# Side-chain swaps in a minibinder against an SH3b domain

A site that mixes exposed backbone, hydrophobic side chains and charges of both signs poses a difficult chemical problem. A binder must replace the hydrogen bonds that water supplied, cover the nonpolar surface and accommodate each charge, all in one conformation. The target here, an SH3b domain-containing protein from Hyphomicrobiales, presented such a site to a 72-residue minibinder.

Target sequence: MRTGPSGLPLPRFVSLKSDRINLRGGPGQDYQVEWIYNREGLPVEIVAEYDNWRRIRDSEGDEGWVFHSLLSGRRTALITPWIRDKETRAELHRSASNTAKPTAILEPNVLVDVRECDGSWCRVRVQDVEGWIEQERLWGVYPGETIRP

Starting binder: MIIVKDLPKINLEGAEGMKVEIIELEGQKYYVIFDPDNDGKIVNVVPVDNNKKKVTLKTIEKLQKVVKEILQ

Modelled complex:
């Protein structure tokens, strides 16, 4: 793990603060806007830092630059965004075990709040639903990463 | 058992007086939020396909033309 100019880890997951965020070709207001994000809370991965700008990578594999204040340290994740078939669903469990009773079924790309992770399982929340899911089914959490409540 | 679907989320907070239209462009559908009192200026665009998390600036420019035609 390395640290960037901000003193924070690189890479790291963060989330979008709003539902309209410009993704630019370079670290400055003079660089062309190439994409516009439309989903508040979307997880993105900071991979580089320059001044007040952050180079991010998204779950679709695109990269670009975002002004730092548009990013939040709030942890979120997407359910299996690499799966295109909405019928291929992921289970939330009552506890961090495949044998624990399922409490909910989530479609691919559902956006969840990450409440804690033990290195293999995360406790996540969406709407009024909460439960445990394997970290490998999430885009927004590193393999083996611990996240304390 | 609860099923959580990945449905489009349109945030109209602070969008008083805005209109929302579904516009199809090049085989893709978009929720387009615009200000009818400001020459149809687009405030936001949300793909109906939730697998798409962002839109290109060129797509927004094309949609802006469509919105202005609707207002004519």
């Amino acid at each position: 793990m390395r640290t960037g100019p901000s003193g924070l880890p690189l890479p790291r997951f963060v989330s979008l603060k709003s539902d309209r965020i410009n993704l630019r070709g370079g670290p400055g207001q003079d660089y062309q806007v190439e994409w516009i994000y439309n989903r508040e809370g979307l997880p993105v991965e900071i991979v580089a830092e320059y001044d007040n700008w952050r180079r991010i990578r998204d779950s679709e594999g695109d990269e670009g630059w975002v002004f730092h204040s548009l990013l939040s340290g709030r942890r979120t994740a997407l359910i299996t965004p690499w799966i295109r078939d909405k019928e291929t669903r992921a289970e939330l469990h009552r506890s961090a075990s495949n044998t624990a009773k399922p409490t909910a079924i989530l479609e691919p790309n559902v956006l969840v709040d990450v409440r804690e992770c033990d290195g293999s399982w995360c406790r996540v929340r969406v709407q009024d639903v909460e439960g445990w899911i394997e970290q490998e089914r999430l885009w927004g959490v590193y393999p083996g990463e611990t996240i304390r409540p | 058992m609860i099923i959580v679907k990945d449905l489009p989320k349109i945030n109209l907070e602070g969008a008083e007086g805005m209109k929302v239209e579904i516009i199809e462009l090049e085989g893709q559908k978009y929720y387009v939020i615009f200000d009818p009192d400001n020459d149809g200026k687009i405030v936001n665009v949300v793909p109906v396909d939730n697998n798409k998390k962002k839109v290109t600036l060129k797509t927004i420019e094309k949609l802006q033309k469509v919105v202005k035609e609707i207002l004519q």

Every structure and binding verdict below came from computation, not experiment.

Initially, binder residues 1 to 6 ran along the target around Ile105 and Glu107, residues 53 to 56 lay against its Trp35 to Arg39 segment, and residues 43 and 44 met its Asp19 and Arg20. Each candidate was built from, and compared with, the best design so far, called the baseline.

## Met1Gln and Lys5Gly

Versus the baseline, the Met1Gln and Lys5Gly candidate was probably a far weaker binder. In the binder's N-terminal loop, Met1 had rested on target Pro102, Ala104 and Ile105, and Lys5 on Glu107. No reliable complex emerged after the swaps. Lost hydrophobic cover or glycine's flexibility could have been responsible, and both swaps were dropped.

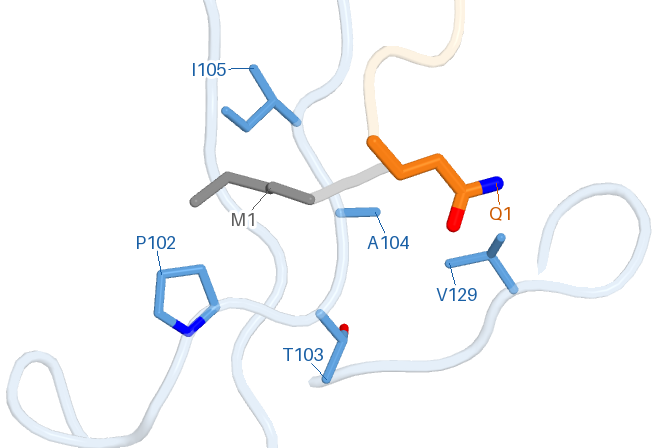
Met1Gln near target Pro102, Ala104 and Ile105, with the old side chain gray, the new one orange and target residues blue. Dashes in these pictures mark polar contacts in a single prediction; some don't hold up in repeat predictions, and the text doesn't count them.

## Lys53Asn

Given Lys53Asn, the binder was predicted to bind the target better. The loop lysine had placed its positive charge close to target Arg39. Asparagine kept the backbone pairing with target Asn38 and hydrogen-bonded to Arg39 and Glu60, plausibly turning a repulsion into an attraction. This candidate became the baseline.

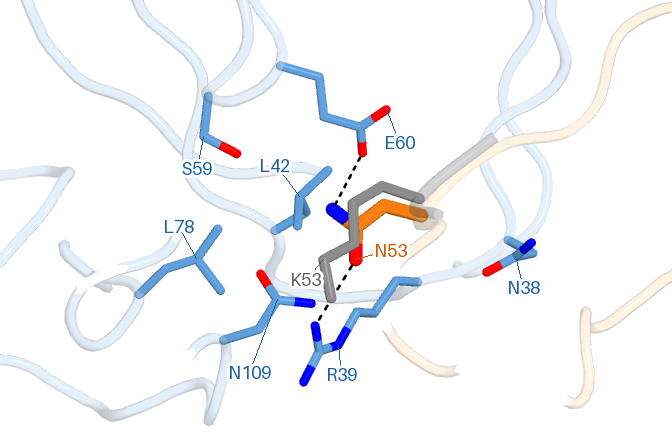
Lys53Asn among target Asn38, Arg39, Leu42 and Glu60.

## Asn53His and Val55Leu

The Asn53His and Val55Leu candidate was compared with the baseline, and its predicted binding was judged far worse. His53 hydrogen-bonded to target Arg39 and Asn109 but lost Glu60, while Leu55 preserved the backbone bond to target Ile36. Binder Asp6 and Asn44 each lost a hydrogen bond. The cost could not be assigned to either swap, and neither was kept.

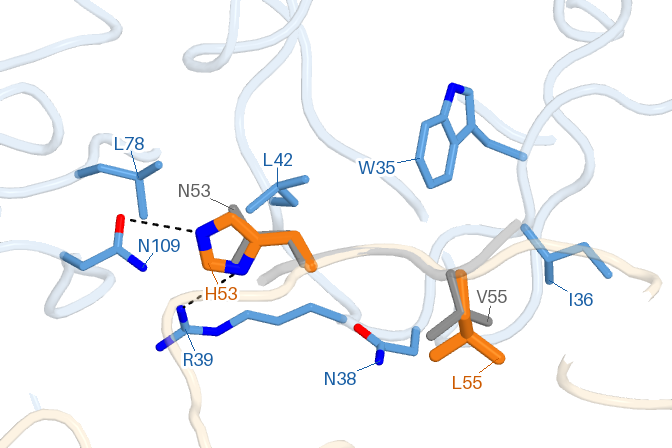
Asn53His and Val55Leu beside target Ile36, Asn38 and Arg39.

## Asn53Lys and Lys54Glu

With Asn53Lys and Lys54Glu, the candidate was expected to be much the weaker binder, and it was discarded. Binder Lys54 had lain against target Trp35 and Tyr37 while forming salt bridges with Asp58, Glu60 and Asp62. No dependable pose was found, but that acidic cluster would presumably repel glutamate, and Lys53 restored a charge already disfavored.

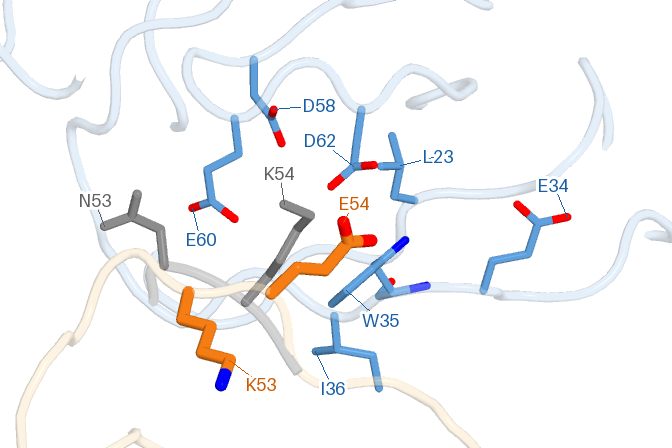
Asn53Lys and Lys54Glu, overlaid on the baseline pose, near target Trp35, Asp58, Glu60 and Asp62.

## Asn50Glu and Lys52Tyr

A binder given Asn50Glu and Lys52Tyr was predicted to bind worse. Its loop residue Asn50 had hydrogen-bonded to target Lys86 and Asn109, whereas glutamate only grazed Arg84. Tyr52 settled against target Arg39, replacing a lysine that made little contact, but this apparently did not compensate. The baseline stood.

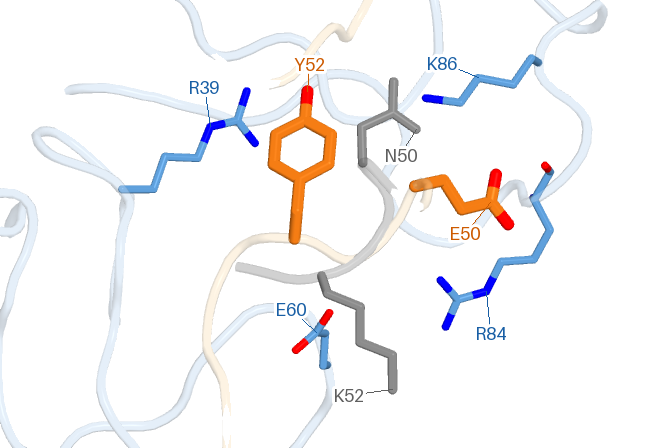
Asn50Glu and Lys52Tyr with target Arg39, Glu60, Arg84 and Lys86.

## Ala15Lys and Thr56Pro

When Ala15Lys and Thr56Pro were assessed together, computed binding was judged better. Binder Ala15 had lacked a steady partner, but lysine formed a salt bridge with target Asp19. Pro56 lay against target Trp35 as threonine had, and its ring may have stiffened the loop. Either could explain the gain, and both were carried forward.

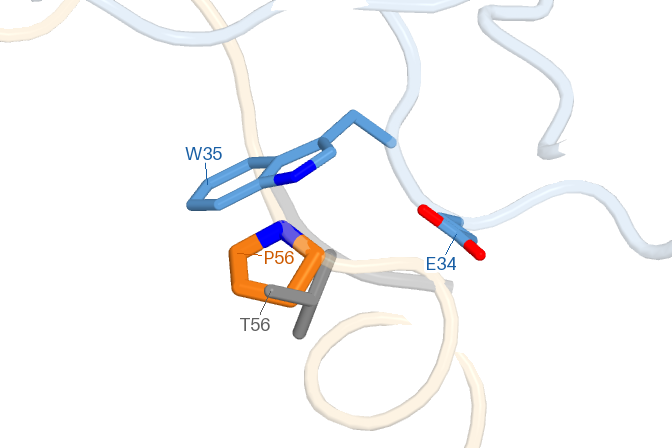
Thr56Pro beside target Glu34 and Trp35.

## Asn44Ser and Asn53His

Versus the new baseline, the Asn44Ser and Asn53His candidate was predicted to be an equally good binder, and it was not adopted. On the binder's third strand, the shorter Ser44 lost the hydrogen bond to the target's Asp19 backbone. His53 paired with the backbone of target Asn38. Binder Lys15 lost its salt bridge while Asp49 gained one with target Arg84, so the changes may have balanced. Histidine's tolerance here suggested that Val55Leu had been the costlier swap earlier.

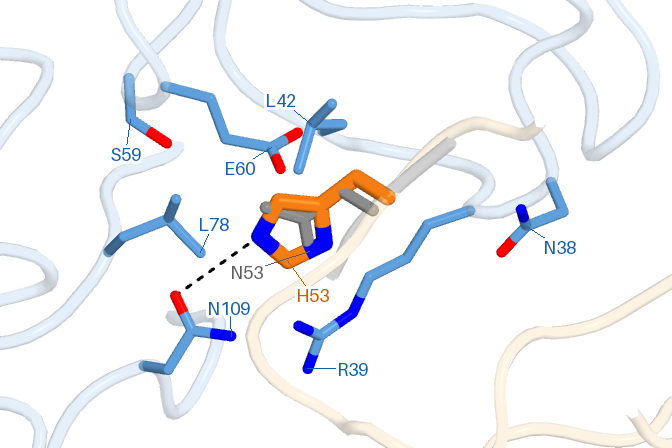
Asn53His among target Asn38, Arg39, Glu60 and Asn109.

## Asn51Glu

Given Asn51Glu, the binder was expected to bind no differently. The loop asparagine had touched target Arg84 and hydrogen-bonded to Lys86, while glutamate made only glancing contacts. Those interactions at the asparagine therefore seemed dispensable, and the baseline was unchanged.

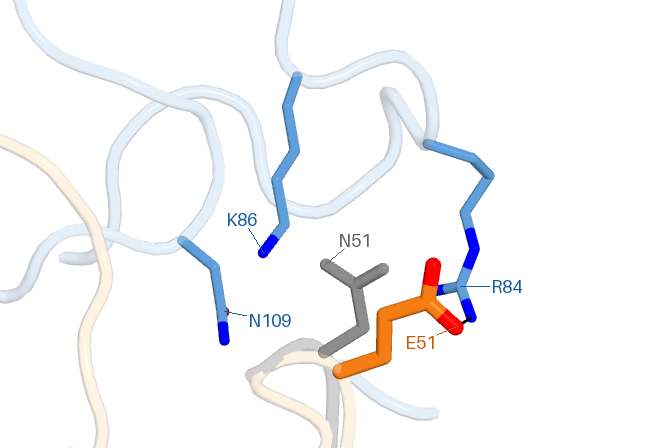
Asn51Glu near target Arg84, Lys86 and Asn109.

## Asn50Asp and Lys54Glu

The Asn50Asp and Lys54Glu candidate was weighed against the baseline, and its modelled binding was judged far worse. It could not be placed reliably and was rejected. Binder Asn50 had offered a backbone hydrogen bond to target Asn109, but the likelier cause was again the charge reversal facing the target's three carboxylates.

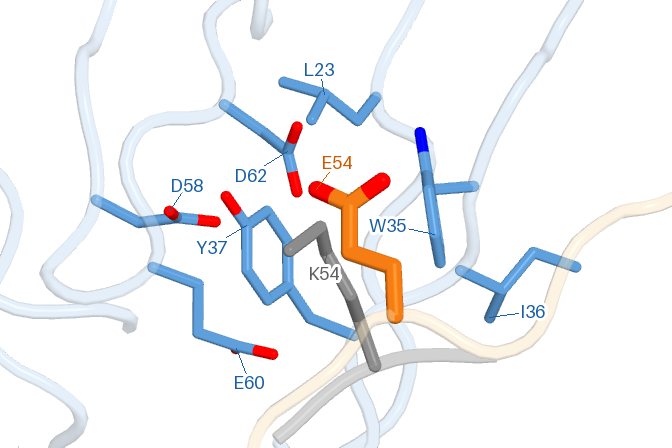
Lys54Glu, overlaid on the baseline pose, near target Asp58, Glu60 and Asp62.

## Val55Met and Ile60Ala

Relative to the baseline, the Val55Met and Ile60Ala candidate was predicted to be the weaker binder. Met55 retained the backbone bond to target Ile36, but Ala60, in the binder's first helix, scarcely reached the Ile36 that isoleucine had covered. Binder Val43 and Val45 also lost backbone hydrogen bonds. Reduced hydrophobic packing or methionine's length may have mattered, and neither swap was retained.

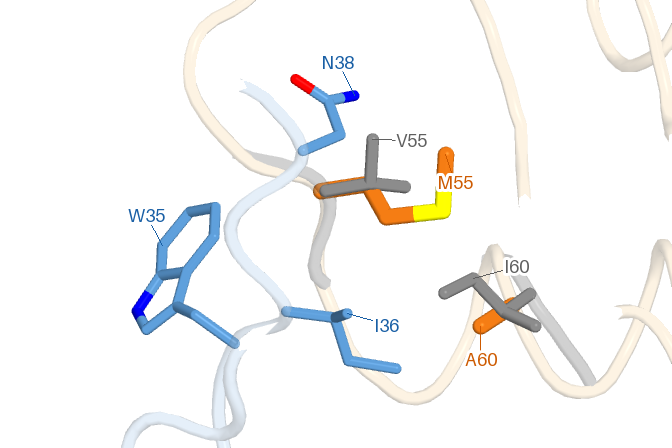
Val55Met and Ile60Ala beside target Trp35, Ile36 and Asn38.

## Lys54Thr

With Lys54Thr alone, the binder was predicted to bind far worse. No credible complex was obtained, and lysine stayed. This single swap showed that position 54 was sensitive even without a charge reversal. Short, neutral threonine presumably could neither span target Trp35 and Tyr37 nor replace the salt bridges to the acids.

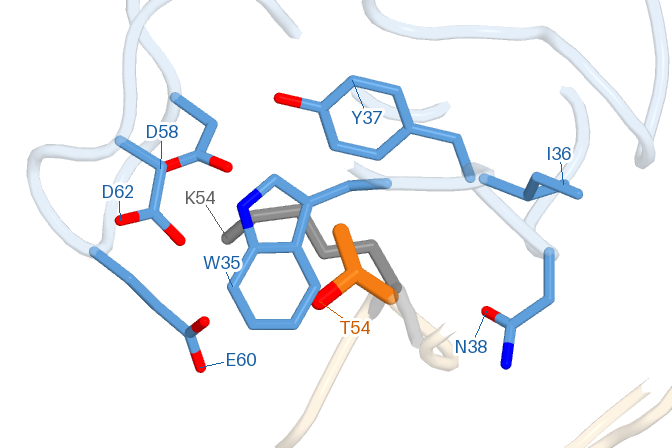
Lys54Thr with target Trp35, Tyr37, Asp58, Glu60 and Asp62.

## Asp6Gly and Lys54Ile

The Asp6Gly and Lys54Ile candidate was judged far worse in predicted binding, and was set aside without a trustworthy pose. Binder Asp6 had formed salt bridges with target Arg39 and Lys86, which glycine cannot do. Isoleucine offered hydrocarbon at position 54 but no charge, and losing that lysine may have been sufficient.

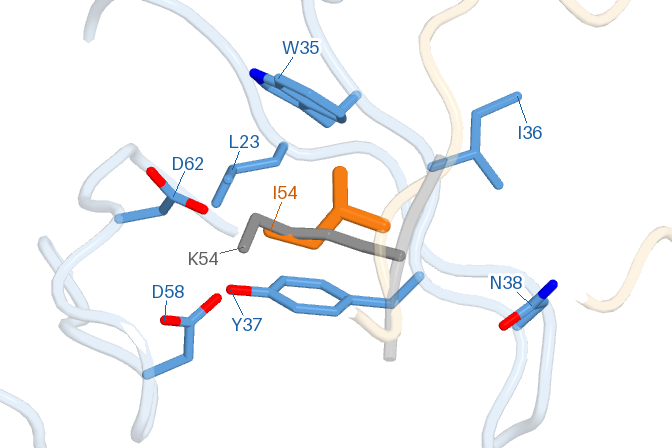
Lys54Ile near target Trp35, Tyr37, Asp58 and Asp62.

## Asn44Glu and Val55Lys

Versus the baseline, the Asn44Glu and Val55Lys candidate was modelled as a far weaker binder. Lys55 kept the backbone bond to target Ile36, but binder positions 44 and 15 lost hold of target Asp19, and Val43 of Arg20. Glutamate may have been repelled by Asp19, or lysine may have suited the extended backbone less than valine. Both were dropped.

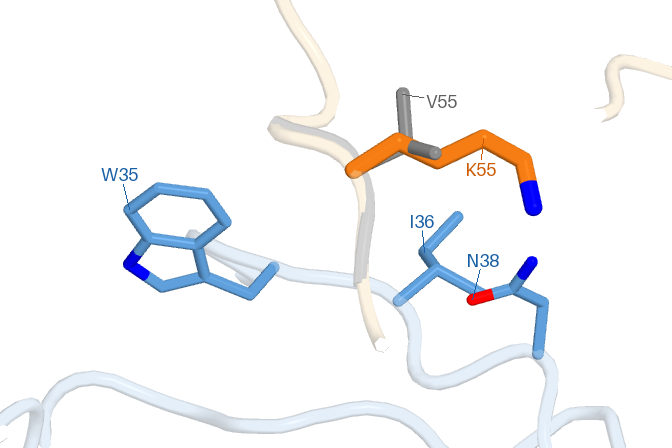
Val55Lys beside target Trp35, Ile36 and Asn38.

## Val4Asn and Leu57Tyr

Given Val4Asn and Leu57Tyr, the binder was expected to bind worse. Its Val4 had paired with the backbone of target Ile105 and Glu107 and nestled against Leu106, Val110 and Val126. Asparagine merely touched Glu107, and the neighboring N-terminal contacts shifted. Tyr57, in the binder's helix, added packing against target Glu34 and Ile36, so polarity at position 4 seemed the likelier fault. The baseline remained.

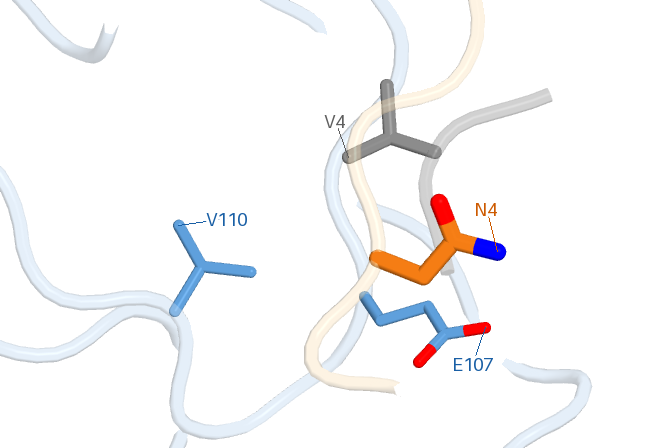
Val4Asn near target Glu107 and Val110, with the earlier binder overlaid on the new pose.

## Asn51Pro and Asn53Lys

Set against the baseline, Asn51Pro with Asn53Lys was judged far worse in computed binding and was not kept. Binder Asn51 had hydrogen-bonded to target Lys86, and Asn53 to Arg39, Glu60 and Asn109. The candidate had no convincing pose. Since the starting design had docked with Lys53, proline's backbone restriction may have compounded the renewed repulsion.

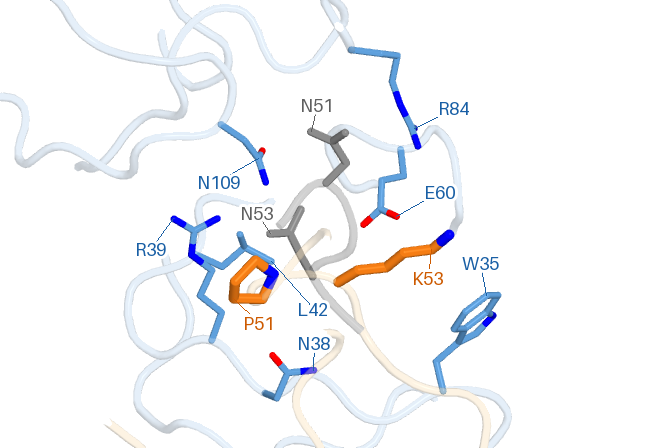
Asn51Pro and Asn53Lys, overlaid on the baseline pose, near target Arg39, Glu60 and Asn109.

## Asp6Asn and Asn53Leu

The Asp6Asn and Asn53Leu candidate was predicted to be the stronger binder, and it became the baseline. Asn6 gave up the salt bridges to target Arg39 and Lys86 but kept its backbone bond to Glu107 and its packing against Asn109 and Val110. Leu53 exchanged hydrogen bonds for packing against target Asp58 and Glu60. The contacts did not readily explain the gain, although both new side chains may have shed water more cheaply.

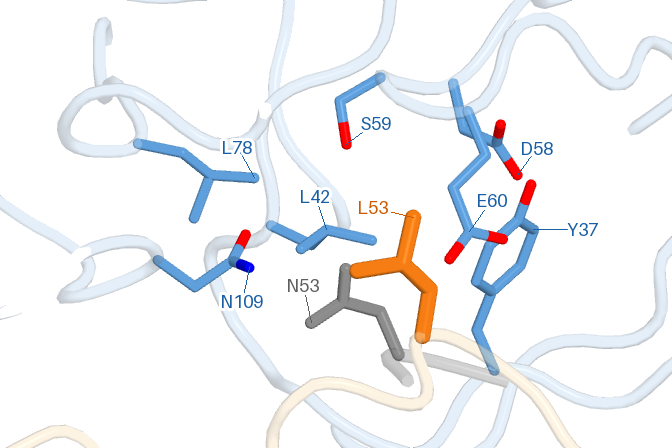
Asn53Leu among target Leu42, Asp58 and Glu60.

## Asn6Glu and Ile42Val

Once given Asn6Glu and Ile42Val, the binder was predicted to bind worse. Glu6 recovered a salt bridge with target Arg39 and reached the Leu111 backbone, but lost the bond to Glu107. Binder Val42 lost isoleucine's faint contact with target Arg20, and Lys15 parted from target Asp19. The losses apparently outweighed the gains, and the pair was rejected.

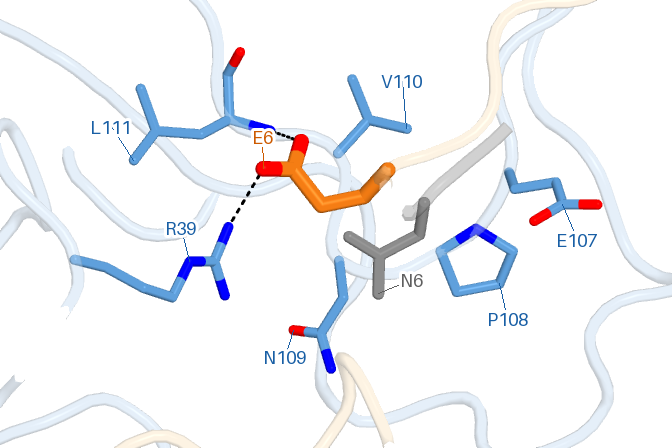
Asn6Glu near target Arg39, Glu107, Val110 and Leu111.

## Val4Met

The Val4Met candidate was compared with the baseline, and its predicted binding was judged equivalent. Methionine preserved both backbone pairings and the packing against target Leu106 and Val126, trading Val110 for Gln127. Nonpolar character seemed to matter more than exact shape, and valine stayed.

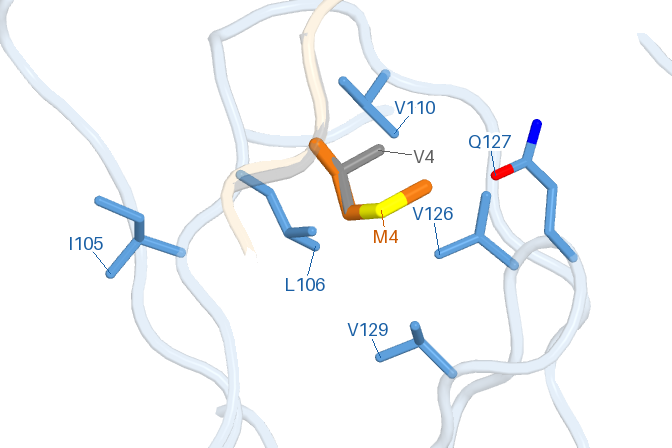
Val4Met beside target Leu106, Val110, Val126 and Gln127.

## What this target wants from a binder

The best design carried Asp6Asn, Ala15Lys, Lys53Leu (by way of asparagine) and Thr56Pro. Its interface was modelled with confidence, and it was predicted to bind far better than the start.

Final binder: MIIVKNLPKINLEGKEGMKVEIIELEGQKYYVIFDPDNDGKIVNVVPVDNNKLKVPLKTIEKLQKVVKEILQ

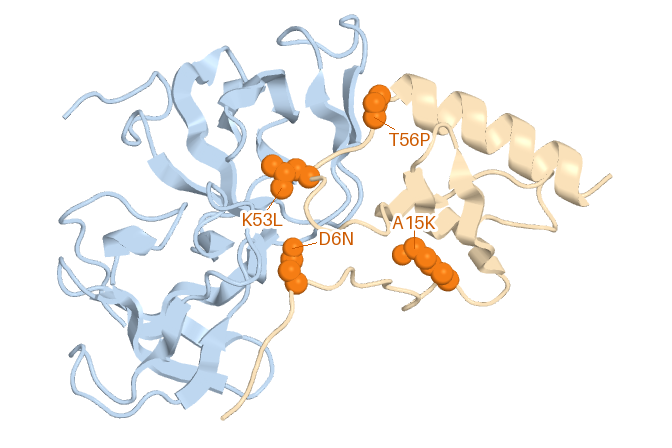
The final complex, with the target pale blue, the binder pale orange and side chains that differ from the start as orange spheres.

Above all, the predictions favored lysine at binder position 54, with its hydrocarbon against target Trp35 and Tyr37 and its charge among Asp58, Glu60 and Asp62. Every candidate lacking it fared far worse. They also favored backbone pairing from binder positions 2 and 4 to target Ile105 and Glu107, and from 55 and 57 to target Ile36 and Glu34, with a nonpolar side chain at 4. At position 53, near target Arg39, a neutral residue was preferred to lysine.

Less certainly, because the swaps came in pairs, the predictions favored binder Asn6, Lys15, Val55, Pro56 and Ile60. With the same caution, they argued against polar replacements at positions 1 and 4, acids at 44 and 50, proline at 51 and larger side chains at 55.